Interviewer: A phenylalanine lies exposed on a strand of Rubinisphaera beta-galactosidase, facing a nanobody.

The target reads: MTDSNVHRIRLAGPWEFSGVFEPVFPLHICEEWRRIKLPATWQECSEGESGCAFFRRSFNKPTNLTNETIRLVIPATRCTGEVRLNEEVLGAVTGDEPQQFLIAELQPRNLLTIRLYGRMEDQPAGLSTPVVLELVDHE

The starting binder reads: EVQLQASGGGLVQAGGSLRLSCAASRSLDDFYVMGWYRQAPGKQRELVASILIFDITFYPDSVKGRFAISRDNAENTVYLQMNSLKPEDTAVYYCNTQDFDFRLFWGQGTQVTVSS

What surrounds that ring?

Designer: It is target F54, with R115 and Y117 on a nearby strand and a loop running from P23 to W33. The binder has its own F54 too. Every structure here is computed, and the binding outcomes come from those models, not from measurement.

Interviewer: Binder Y32 rests against target I29 and F54, while L104 has no steady partner. Does Y32→N/L104→K bring stronger predicted binding?

Designer: No, predicted binding weakens. N32 keeps only target F54, and binder Q98 loses its hydrogen bond to target I29. New contacts, including a salt bridge from K104 to target E31, apparently cannot compensate.

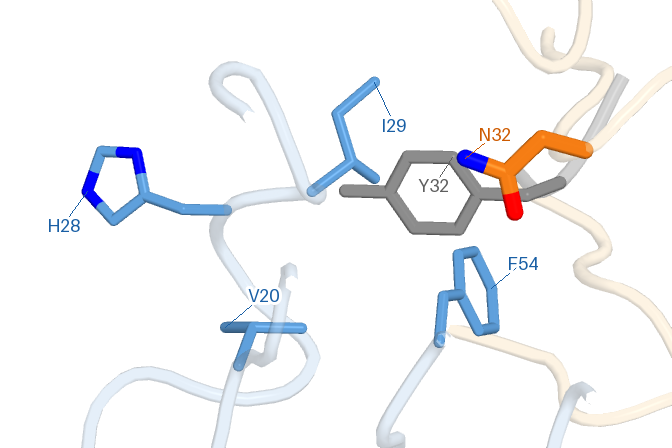
Y32→N, with the old side chain gray, the new one orange, and target I29 and F54 blue. Here and below, any dashes link polar atoms that lie close in one sampled model; the text follows the consensus of the predictions, so the two can differ.

Interviewer: Binder N96, in CDR3, makes no lasting target contact. Does N96→I gain affinity in the model?

Designer: No, predicted affinity is about unchanged. Isoleucine finds no partner either.

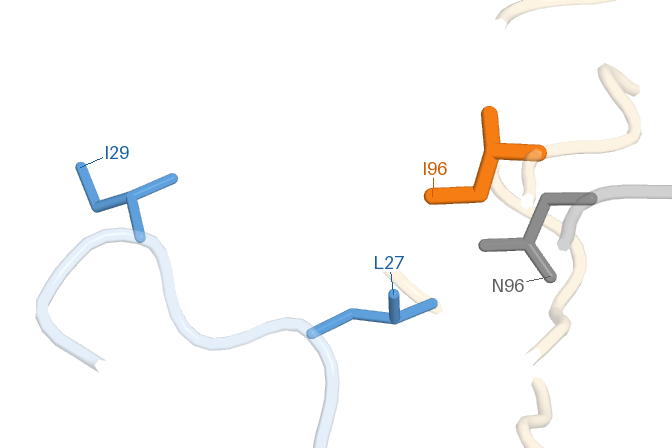
N96→I with target L27 and I29.

Interviewer: Binder F54, in CDR2, lies against target G81, E82 and Y117. Is F54→Q neutral?

Designer: No, it is predicted to be detrimental. The mutant cannot be placed reliably, perhaps because a flexible amide covers those strands poorly.

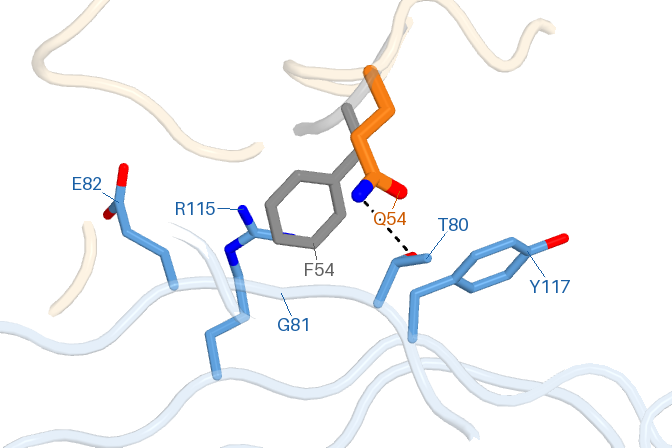
Binder F54→Q with target G81, E82 and Y117.

Interviewer: Binder F58, also in CDR2, meets target P26 and L27. Does F58→A strengthen modelled binding?

Designer: Yes, stronger binding is predicted, and this mutant becomes the parent. A58 retains P26, while binder Y32 gains target V20 and binder F100 forms a backbone hydrogen bond to target W33. Removing bulk may let the other loops settle closer.

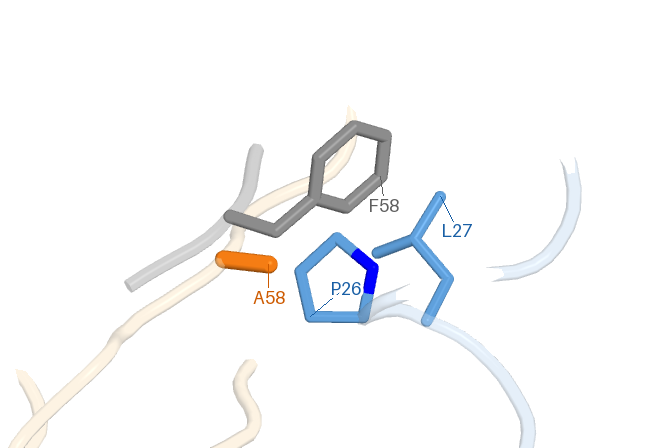
F58→A with target P26 and L27.

Interviewer: Binder D29 grazes target R84 and R115, and F100, besides that bond, touches target F54 and R115. Does D29→M/F100→L raise predicted affinity?

Designer: No, computed affinity falls. M29 stays peripheral, and L100 keeps only R115. Losing the ring may be responsible, but the mutations are not separated.

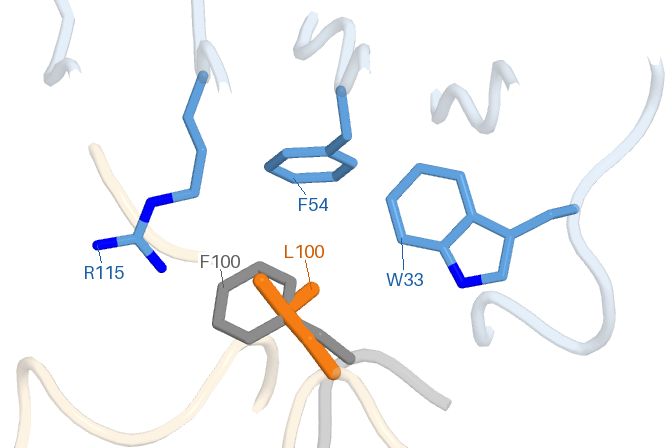
F100→L with target W33, F54 and R115.

Interviewer: Is F100→W, among those same partners, neutral?

Designer: Yes, about neutral in the prediction. Tryptophan preserves those contacts, suggesting that a larger aromatic fits, though binder Y32 loses target V20. The parent stays.

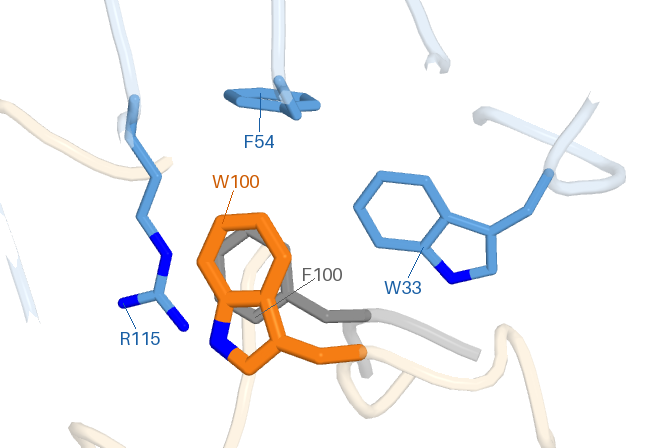
F100→W with target W33, F54 and R115.

Interviewer: Binder F54 now covers target G81, R115, L116 and Y117. Does F54→K tighten predicted binding?

Designer: No, modelled binding weakens greatly, and no trustworthy pose emerges. Burying a charge in place of the ring is probably costly.

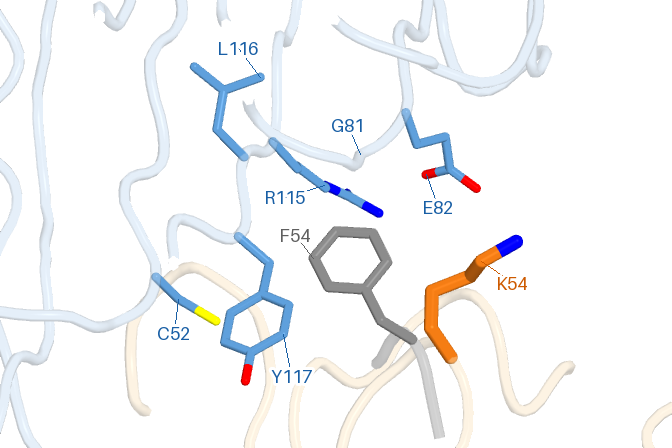
Binder F54→K laid onto the parent's pose, with target G81, R115, L116 and Y117.

Interviewer: Binder D30 forms a salt bridge with target R84, and binder F54 sits on that same patch. Is D30→T/F54→Y a predicted affinity gain?

Designer: No, it reduces modelled affinity. The bridge disappears, as does binder F100's bond to target W33, while Y54 hydrogen-bonds to the target G81 backbone. Either mutation could be to blame.

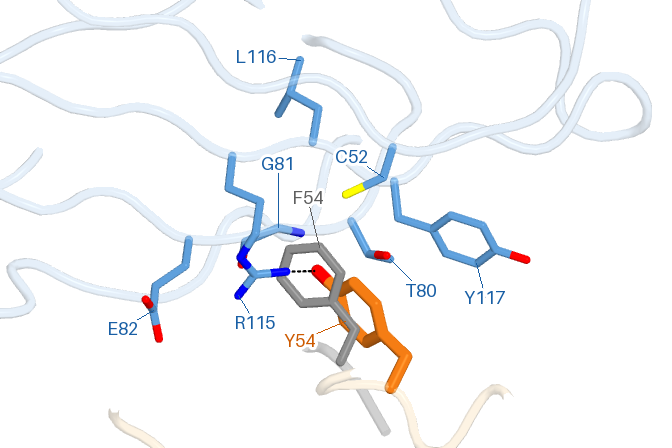
Binder F54→Y with target G81, R115 and Y117.

Interviewer: Binder D29, in CDR1, only brushes target R84 and R115. Is D29→S neutral?

Designer: Yes, predicted binding roughly matches the parent, which stays. Serine brushes the same arginines, so the charge seems dispensable.

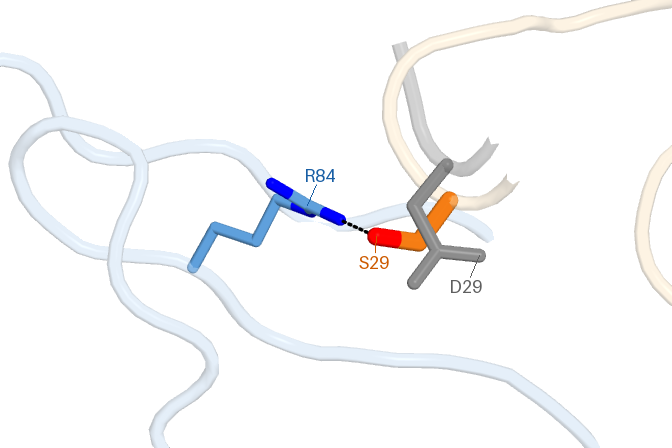
D29→S with target R84.

Interviewer: Binder Q98, in CDR3, leans on target I29. Paired with that serine, does D29→S/Q98→R bind more strongly in the model?

Designer: Yes, predicted binding strengthens, and both mutations enter the parent. R98 still meets I29, and S29 makes a backbone hydrogen bond to target R115. Binder Y32 bonds to the target C30 backbone, and F100 gains packing against target W33. Since serine alone is neutral, arginine probably matters, by itself or with serine, though it forms no salt bridge to the target.

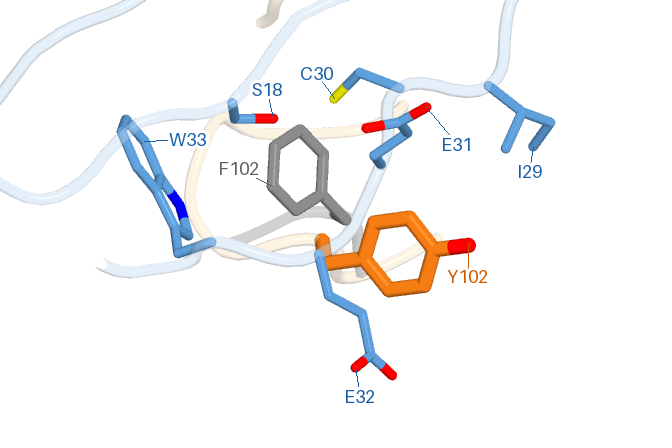
F102→Y, a separate mutation, with target E31, E32 and W33.

Interviewer: Step back to the preceding parent, which carries only F58→A. There binder F102, in CDR3, touches target E31, E32 and W33. Does F102→Y improve its predicted affinity?

Designer: No, computed affinity drops. Y102 gains target I29 and C30 but leaves W33, suggesting that the hydroxyl displaces the ring. The parent going forward keeps F102 and carries D29→S/F58→A/Q98→R.

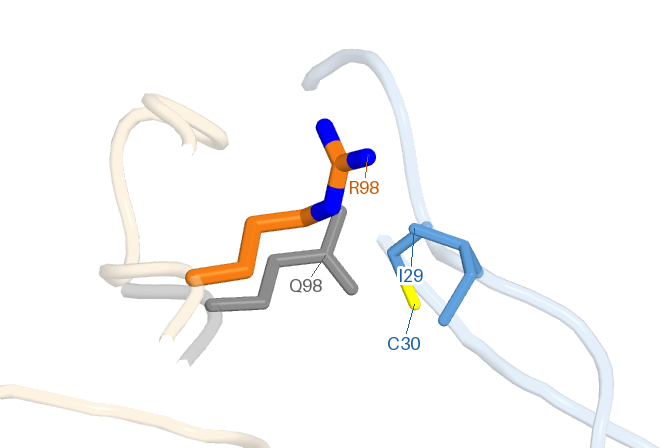
Q98→R with target I29 and C30.

Interviewer: Binder I56 contacts target Y117, and R98 contacts target I29. Is I56→T/R98→L neutral?

Designer: No, it is predicted to be severely detrimental, leaving no dependable pose. Threonine may cover Y117 poorly, or arginine's reach may be missed; the pair cannot tell us which.

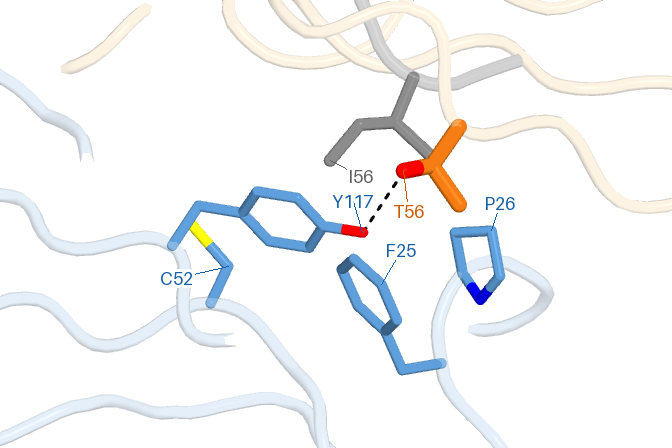
I56→T with target F25, P26 and Y117.

Interviewer: Binder F54 now spans target C52, G81, R115, L116 and Y117. Does F54→Y alone give stronger predicted binding?

Designer: No, computed binding weakens sharply. Tyrosine hydrogen-bonds to the R115 backbone but loses C52 and L116, and binder F100 stops packing against target W33. As with glutamine and lysine, polarity seems to suit this patch badly.

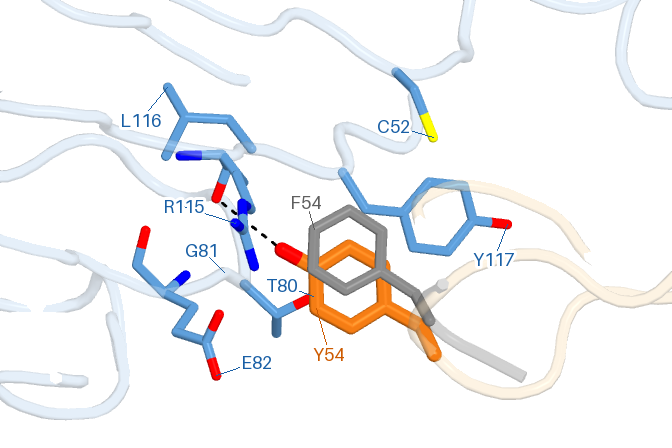
Binder F54→Y with target C52, G81, R115, L116 and Y117.

Interviewer: Binder Y32, in CDR1, touches target C30 and F54 and bonds to the C30 backbone. Does Y32→W increase modelled affinity?

Designer: No, predicted affinity declines. Tryptophan adds target I29 and C52 but gives up that bond, and binder F100 loses its hold on target W33. The bigger ring may disturb CDR3.

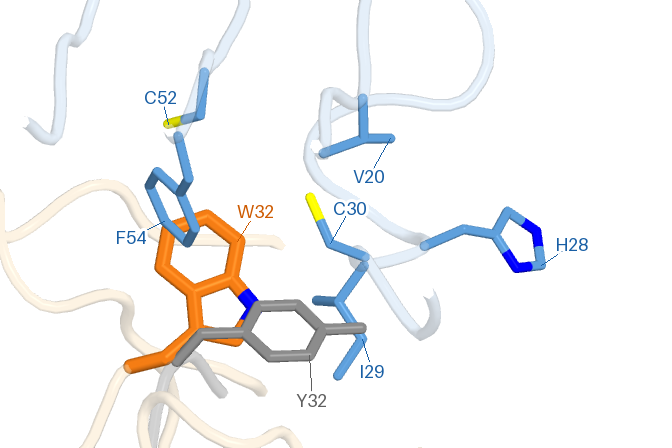
Y32→W with target I29, C30, C52 and F54.

Interviewer: Neighboring binder V33 scarcely reaches target I29. Is V33→L neutral?

Designer: No, it is predicted to be highly beneficial, and it is kept. Leucine skims target L27, H28 and I29, and binder S50 gains L27. It may fill a gap, though such light contacts hardly explain so large a gain.

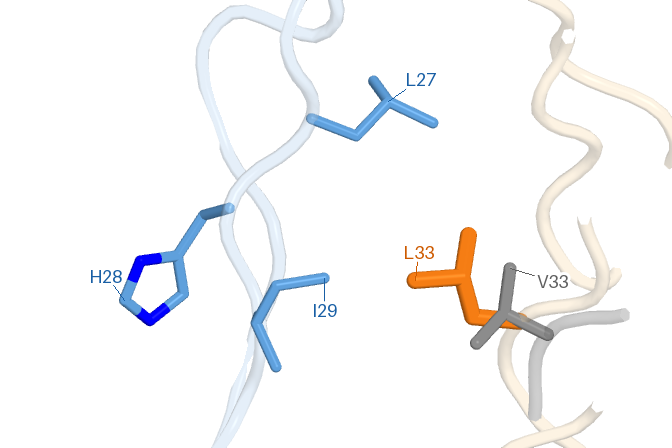
V33→L with target L27, H28 and I29.

Interviewer: Which design comes out best?

Designer: The one carrying D29→S/V33→L/F58→A/Q98→R, with a confidently modelled interface and far better predicted binding than the start.

Its sequence is: EVQLQASGGGLVQAGGSLRLSCAASRSLSDFYLMGWYRQAPGKQRELVASILIFDITAYPDSVKGRFAISRDNAENTVYLQMNSLKPEDTAVYYCNTRDFDFRLFWGQGTQVTVSS

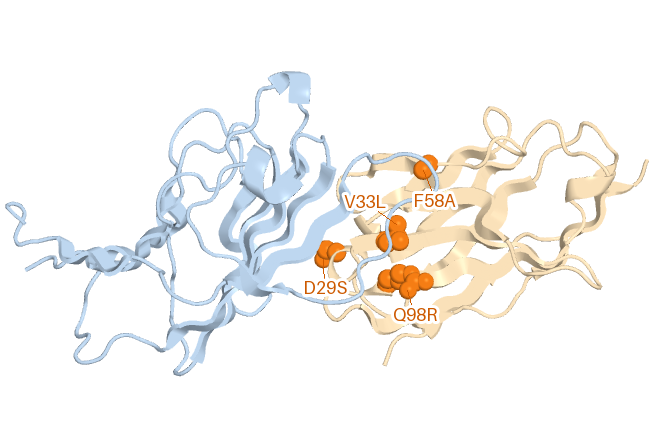
The final complex, target pale blue and binder pale orange, with side chains that differ from the start as orange spheres.

Interviewer: What does this target want from a binder?

Designer: The predictions favor well-fitted aromatics: phenylalanine at binder 54 against target G81 and R115 to Y117, tyrosine at 32 bonding to target C30, phenylalanine or tryptophan at 100 over target F54, and phenylalanine at 102 beside target W33. Around them, the best model keeps binder I56 on target Y117, R98 on target I29 and D101 bridged to target R56. Near target L27, the predictions prefer leucine at binder 33 and a small alanine at 58. They disfavor polar or charged groups at binder 54, a hydroxyl at 102 and tryptophan at 32, even where these create new contacts.